# Fitting a nanobody to a bacterial ethanolamine utilization protein

An arginine sits on a loop at one edge of this binding site, offering a positive charge beside a largely nonpolar stretch of helix and strands. It belongs to our target, a bacterial ethanolamine utilization protein, and the binder is a nanobody of 112 residues. Every complex described here is a computer model, and every binding outcome is a prediction.

The target: MPDSPFQREDAVEERGSSGNFRGTLEYVPGKQVTLAHVIRNPRKSLCSSVGVDHPGALGLMTITPGEGSIIAADIASKSATVNIEFVDRFTGCLLFTGEVSAVETALRATVQSLKDILGFFPAPITHS

The starting nanobody: EVQLVESGGGLVQAGGSLRLSCVASGINVEDSILAWYRQPPGNERDWVATIIEDVRLYADSVKGRFTVSRDNAKNTLYLQMNSLEPEDTATYYCWDMNNGIWGQGTLVTVSS

Co-folded model of the target and the binder:
């Protein structure tokens, strides 16, 4: 396997189903997920501010280059039952909502797909 | 009308500190998703920090050195920048997610 500076641990695949992708992962310089976060049971005032009606969770991503947010939104919406609330290619921000399990599934799938298919350096998923 | 006005930028020596302010009007900072971004000279705009409810999130490059906070009474977002490095030289922007509004930016120059 070629050594890339970002190939190991969370930034590097753990062997999952090894038959699902080639064994070498190379990250594209300048492509990364910089934030991947789940807010569970968001406060009503936050929900009102972002224009949503009491979702179980909010999923938030920041992606560089910012155009990656459009691709991420597509992946997220196809991966689970979530609503895309905001996507902005200039900031690289993506906000989506749904039940907690759906938001977590969509976020994991999106980070994984950006990593495996497009070479984006992943971020750990954090929760609050 | 939503407005964000940054201030506090300037020239500072490496290892120094600055506090940036972003005064908001037309929104309530307490209930908003707010962020700091920066644009180094000749480069793309990079995410620095986000504050959501009581949660403060940071880019890896600034973790441990920068702190984002709010003063709800003054409707102001802050970025405390410590242990500054020349690589932190950039125009810093406050951003409100809900409205998609940027401030005009404040320039930080860190000399070696």
């Amino acid at each position: 396997m070629p050594d890339s500076p970002f190939q190991r641990e969370d930034a590097v695949e753990e062997r999952g189903s090894s038959g699902n992708f080639r064994g070498t992962l190379e990250y594209v310089p300048g492509k990364q997920v910089t934030l991947a976060h789940v807010i569970r049971n968001p406060r009503k005032s936050l929900c009102s501010s972002v224009g949503v009606d009491h979702p179980g969770a909010l999923g938030l991503m920041t992606i560089t280059p910012g155009e990656g947010s459009i691709i991420a939104a597509d992946i997220a919406s196809k991966s689970a039952t979530v609503n895309i609330e905001f996507v902005d290619r200039f900031t690289g921000c993506l906000l989506f909502t749904g039940e907690v399990s759906a938001v977590e599934t969509a976020l994991r799938a999106t980070v994984q797909s950006l990593k495996d298919i497009l070479g984006f350096f992943p971020a750990p998923i954090t929760h609050s | 009308e939503v407005q964000l006005v940054e201030s506090g930028g300037g020239l500072v020596q490496a290892g120094g500190s600055l506090r940036l302010s972003c005064v908001a009007s037309g929104i309530n900072v307490e209930d908003s998703i707010l962020a700091w971004y920066r644009q180094p000279p000749g480069n793309e705009r990079d995410w620095v920090a986000t504050i959501i409810e009581d949660v403060r999130l940071y880019a890896d490059s600034v973790k441990g050195r920068f702190t984002v906070s709010r003063d709800n009474a003054k409707n102001t977002l802050y970025l405390q920048m410590n242990s500054l490095e020349p690589e932190d030289t950039a125009t810093y922007y406050c951003w409100d997610m809900n409205n998609g509004i940027w401030g005009q930016g404040t320039l930080v120059t860190v000399s070696s």

Numbering runs sequentially along each chain, without an antibody scheme. Each trial mutates the reference, meaning the best nanobody so far.

At the start, the nanobody's CDR1 loop meets the target's helix, while CDR2 reaches that arginine, Arg43, and nearby strands. CDR3 covers the patch around target Phe86. From the framework, Trp47 rests on target Thr34, Leu35 and Thr62, while Tyr37 and Trp102 meet target Thr91.

## 1. Are Asp54 to Gln, Met97 to Leu and Asn98 to Thr a gain or a loss?

Together, a large predicted loss. In CDR2, position 54 gives up its salt bridge to target Arg43. In CDR3, Leu97 keeps target Phe86 and Cys93 but misses Leu95, and Thr98 only grazes target Ser49, whose backbone Asn98 hydrogen-bonds. Any of these could contribute.

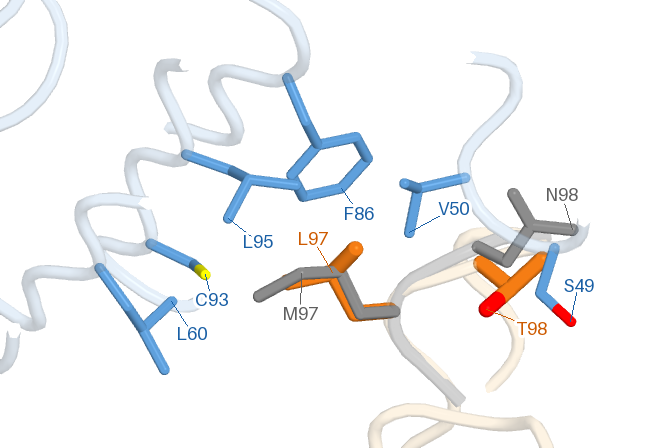
Met97 to Leu and Asn98 to Thr near target Ser49, Phe86, Cys93 and Leu95, with old side chains gray, new ones orange and target residues blue. Dashes in these pictures mark polar contacts in a single prediction; the text follows the consensus of the predictions, so the two can differ.

## 2. Where does Ser32 to Asn land relative to the reference?

On par in predicted binding, so the serine stays. Either small polar residue at this CDR1 position merely brushes target Ser49. Neighboring Ile33 picks up a contact with target Leu95, to no evident benefit.

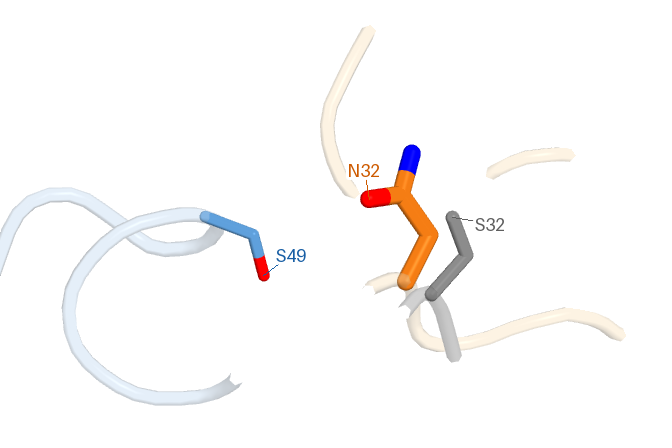
Ser32 to Asn beside target Ser49.

## 3. Is binding enhanced by Ile52 to Met?

No, predicted binding is greatly diminished. The CDR2 isoleucine lies against target Ile39 and Leu46. Methionine keeps Ile39 but trades Leu46 for His37 and Leu60, suggesting that a long, flexible chain fits this spot less well than a compact, branched one.

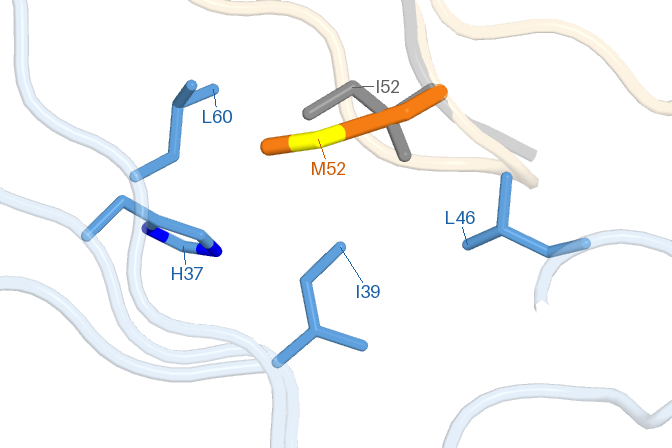
Ile52 to Met among target His37, Ile39, Leu46 and Leu60.

## 4. With Ile33 to Tyr, is binding tightened or loosened?

Much loosened, going by the prediction. This CDR1 isoleucine nestles against Leu46 and Val50 on the target's helix. With tyrosine, no reliable complex emerges, perhaps because the ring and its hydroxyl need more room than this greasy spot offers.

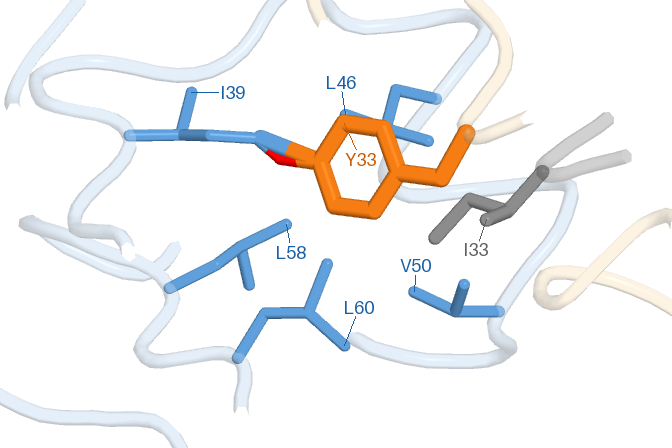
Ile33 to Tyr near target Ile39, Leu46 and Val50.

## 5. How does affinity change with Ser32 to His, Ile52 to Val and Leu57 to Phe?

Predicted affinity falls steeply. In the reference, Ser32 skims target Ser49, Ile52 meets Ile39 and Leu46, and CDR2's Leu57 lies on Leu35 and His37. The variant has no convincing placement, so its contacts cannot single out a cause.

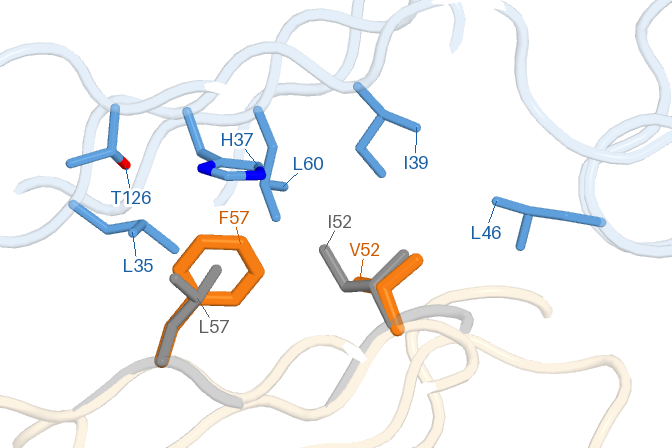
Leu57 to Phe and Ile52 to Val, with the variant laid onto the earlier pose near target Leu35, His37, Ile39 and Leu46.

## 6. What happens if we change Glu53 to Ile?

Predicted binding decreases sharply. This CDR2 glutamate hydrogen-bonds to the backbone of target Arg43 and leans on Arg43 and Leu46. Isoleucine's side chain cannot make that bond, which may be why the modeled arrangement becomes uncertain.

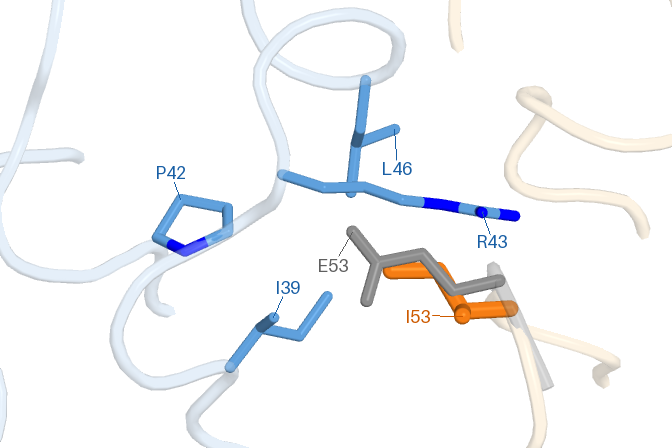
Glu53 to Ile near target Pro42, Arg43 and Leu46.

## 7. Is Glu53 to Lys a gain or a loss?

A heavy predicted loss, with no dependable binding position. Lysine is long and polar, but it cannot accept a hydrogen bond from the target's backbone as glutamate can. It would also bring a positive charge close to target Arg43.

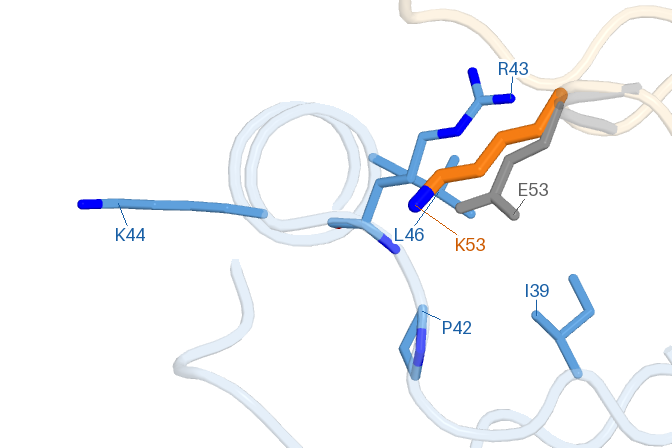
Glu53 to Lys, with the variant laid onto the earlier pose near target Arg43, Lys44 and Leu46.

## 8. Where does Trp95 to Phe land against the reference?

Below it in predicted binding. Both rings at this CDR3 position touch target Phe86, Thr91 and Cys93, though the smaller one probably covers them less fully. Contact with target Leu95 also passes from the nanobody's Met97 to its Ile33.

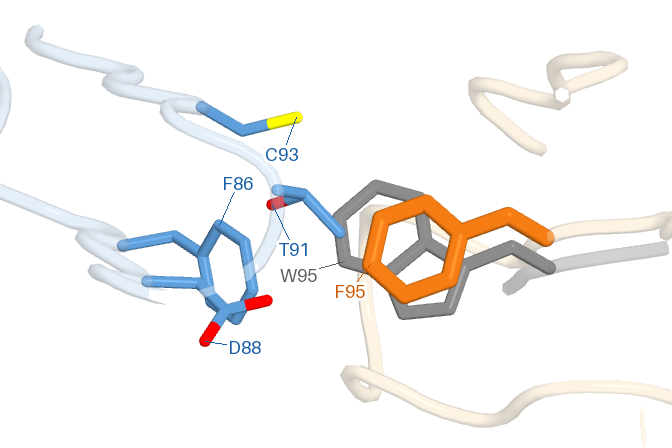
Trp95 to Phe beside target Phe86, Thr91 and Cys93.

## 9. Does Thr50 to Arg enhance binding?

No, the prediction is far weaker, and the docking becomes doubtful. The CDR2 threonine makes only glancing contact with target Leu60. A long, charged arginine is plausibly hard to accommodate beside that nonpolar residue.

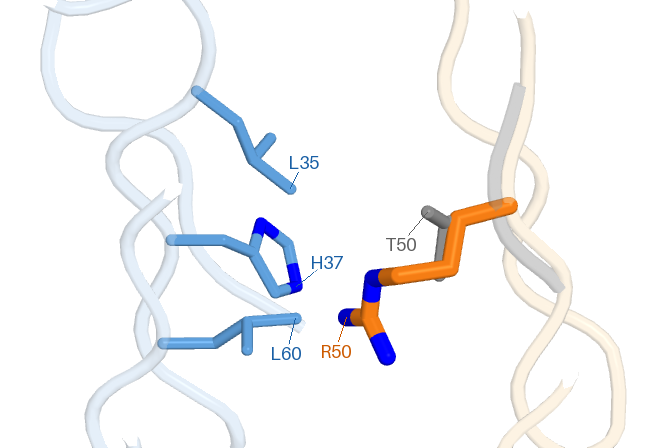
Thr50 to Arg, with the variant laid onto the earlier pose near target Leu35, His37 and Leu60.

## 10. Does Asn98 to Leu tighten or loosen binding?

It tightens predicted binding. The CDR3 residue exchanges a hydrogen bond to the backbone of target Ser49 for packing against Ser49 and Val50. Covering this part of the helix with a nonpolar side chain seems to be worth more than the bond. The Leu98 design becomes the reference.

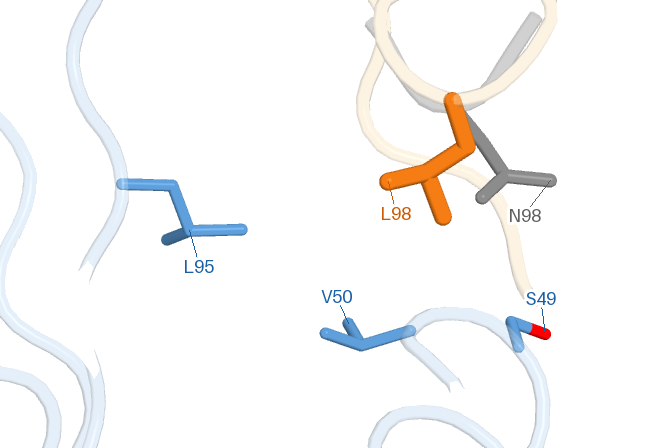
Asn98 to Leu near target Ser49, Val50 and Leu95.

## 11. How does affinity respond to Leu57 to Pro?

Predicted affinity drops a long way, and the model finds no trustworthy fit. Proline lacks leucine's reach toward target Leu35 and His37, and its ring may also distort the CDR2 backbone.

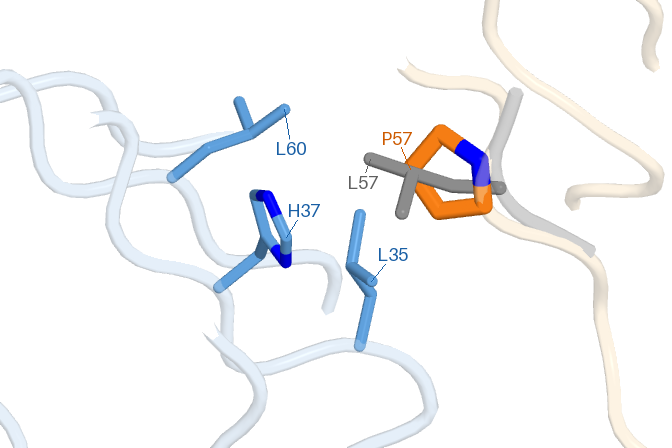
Leu57 to Pro, with the variant laid onto the earlier pose near target Leu35, His37 and Leu60.

## 12. What happens with Glu30 to Val, Leu57 to Val and Trp95 to Arg?

Predicted binding decreases greatly, leaving no credible complex. CDR1's Glu30 hardly reaches target Arg43, but Leu57 covers target Leu35 and His37, and Trp95 covers the Phe86 patch. Shortening the leucine and putting a charge in place of the ring are both plausible causes, neither tested alone.

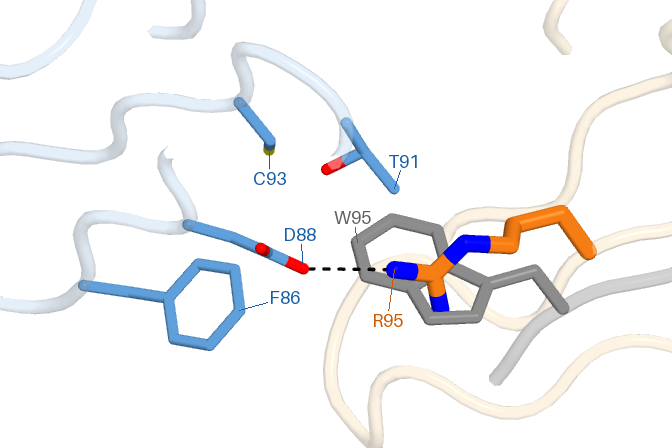
Trp95 to Arg near target Phe86, Asp88, Thr91 and Cys93.

## 13. Are Ile52 to Val, Val55 to Asp and Leu57 to Phe a gain or a loss?

A large predicted loss. The nanobody docks differently, and these CDR2 positions leave their target partners, including Val55's Ser128. Val52 now meets target Arg108 and Gln112, Asp55 forms a salt bridge with Arg108, and Phe57 lies on Glu104, Thr105 and Arg108. New contacts on another surface need not mean a better design.

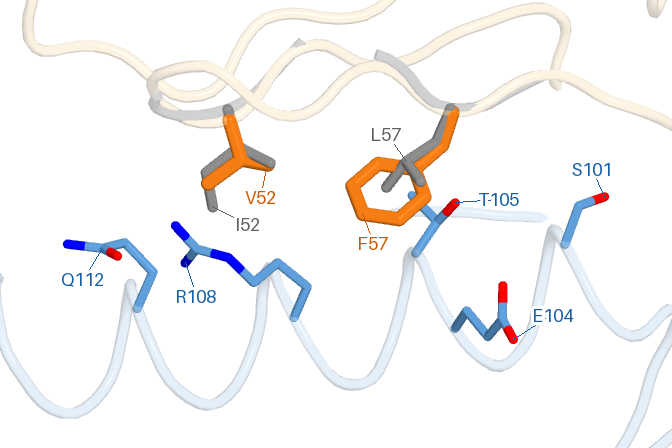
Leu57 to Phe and Ile52 to Val, with the old binder laid onto the new pose near target Glu104, Thr105, Arg108 and Gln112.

## 14. Where do Asp31 to Phe, Ile33 to Leu and Glu53 to His land?

Far below the reference in predicted binding. There, CDR1's Asp31 hydrogen-bonds to target Ser45 and, through a backbone contact, Ser49, while Ile33 touches Leu46. Glu53 lies along target Pro42, Arg43 and Leu46, adding a salt bridge to its hydrogen bond with Arg43. The variant cannot be placed with confidence, and the three effects cannot be separated.

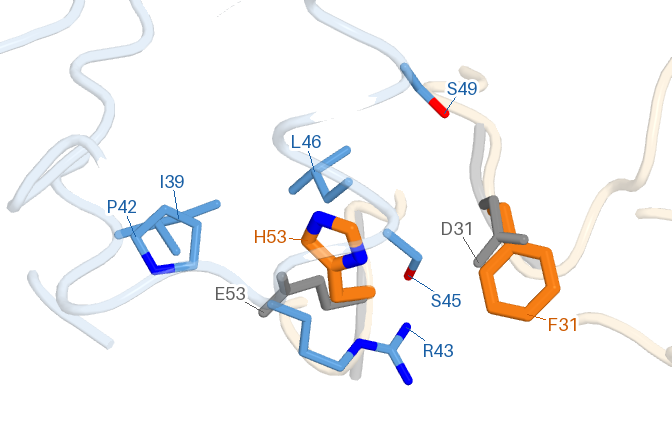
Glu53 to His and Asp31 to Phe, with the variant laid onto the earlier pose near target Arg43, Ser45, Leu46 and Ser49.

## 15. Is binding enhanced by Ile52 to Val?

Yes, predicted binding is enhanced. Valine keeps target Ile39 and Leu46 with one carbon fewer, and the nanobody's Ile33 gains target Leu95. That extra contact also appears in trials 2 and 8 without an improvement, so a more comfortable fit at position 52 may matter more. The losses in trials 5 and 13 probably involve valine's companion mutations. Val52 joins Leu98 in the reference.

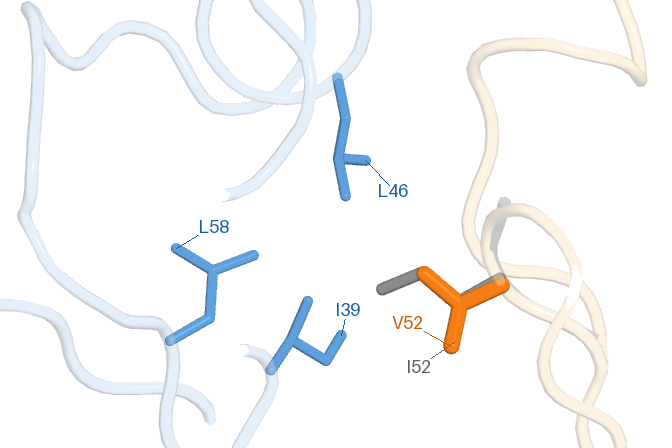
Ile52 to Val beside target Ile39, Leu46 and Leu58.

## 16. With Glu53 to Gln, Leu98 to Ile and Asn99 to Thr, is binding tightened or loosened?

Tightened, according to the model, and all three are kept. Gln53 preserves the hydrogen bond to target Arg43's backbone and the packing on Arg43 and Leu46, so a negative charge appears dispensable here. Ile98 still covers target Ser49 and Val50, and CDR3's position 99 has no lasting target contact before or after. These contacts do not explain the gain or assign it to one mutation.

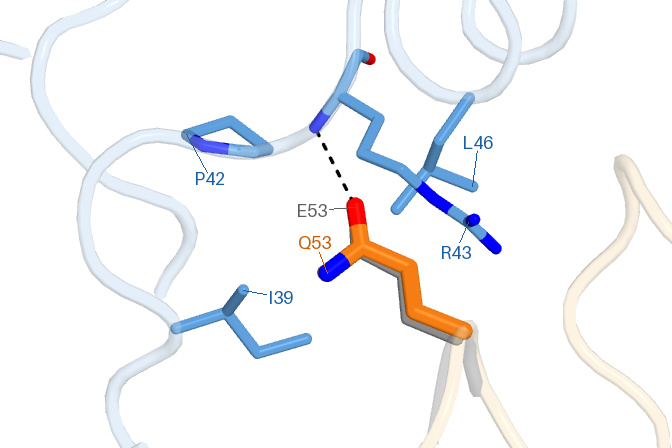
Glu53 to Gln near target Pro42, Arg43 and Leu46.

## What this target wants

The best design carries Val52, Gln53, Ile98 and Thr99, and is predicted to bind far better than the start, with a confidently modeled interface.

Its sequence: EVQLVESGGGLVQAGGSLRLSCVASGINVEDSILAWYRQPPGNERDWVATIVQDVRLYADSVKGRFTVSRDNAKNTLYLQMNSLEPEDTATYYCWDMITGIWGQGTLVTVSS

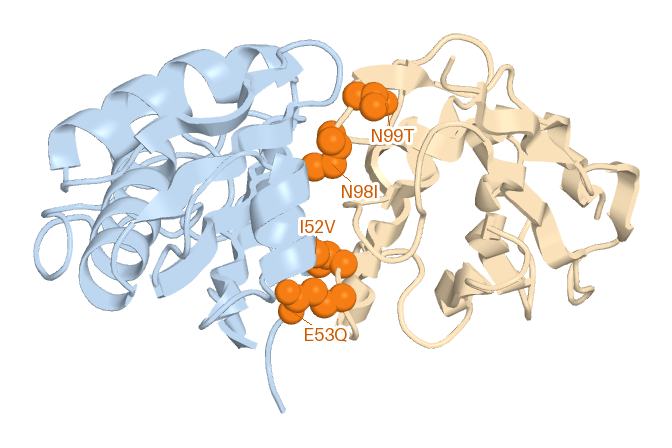
The final complex, with the target pale blue, the binder pale orange and side chains that differ from the start as orange spheres.

The predictions favor compact, branched nonpolar residues along the target's helix: the nanobody's Ile33 and Val52 on Leu46, and Leu or Ile at 98 on Ser49 and Val50. On the strands, they favor Trp95 over the Phe86 patch and Leu57 on Leu35 and His37. At Arg43, they favor Glu or Gln at 53, both able to accept a backbone hydrogen bond.

The nanobody's Asp31, Val55 and Met97 also carry the interface, as do framework Tyr37, Trp47 and Trp102, though none is tested alone. Its Arg70 sits near target Arg43, a possible repulsion left unexplored.

The predictions argue against added bulk at 33, a long chain at 52, Arg at 50, Ile or Lys at 53, Pro at 57 and a smaller ring at 95.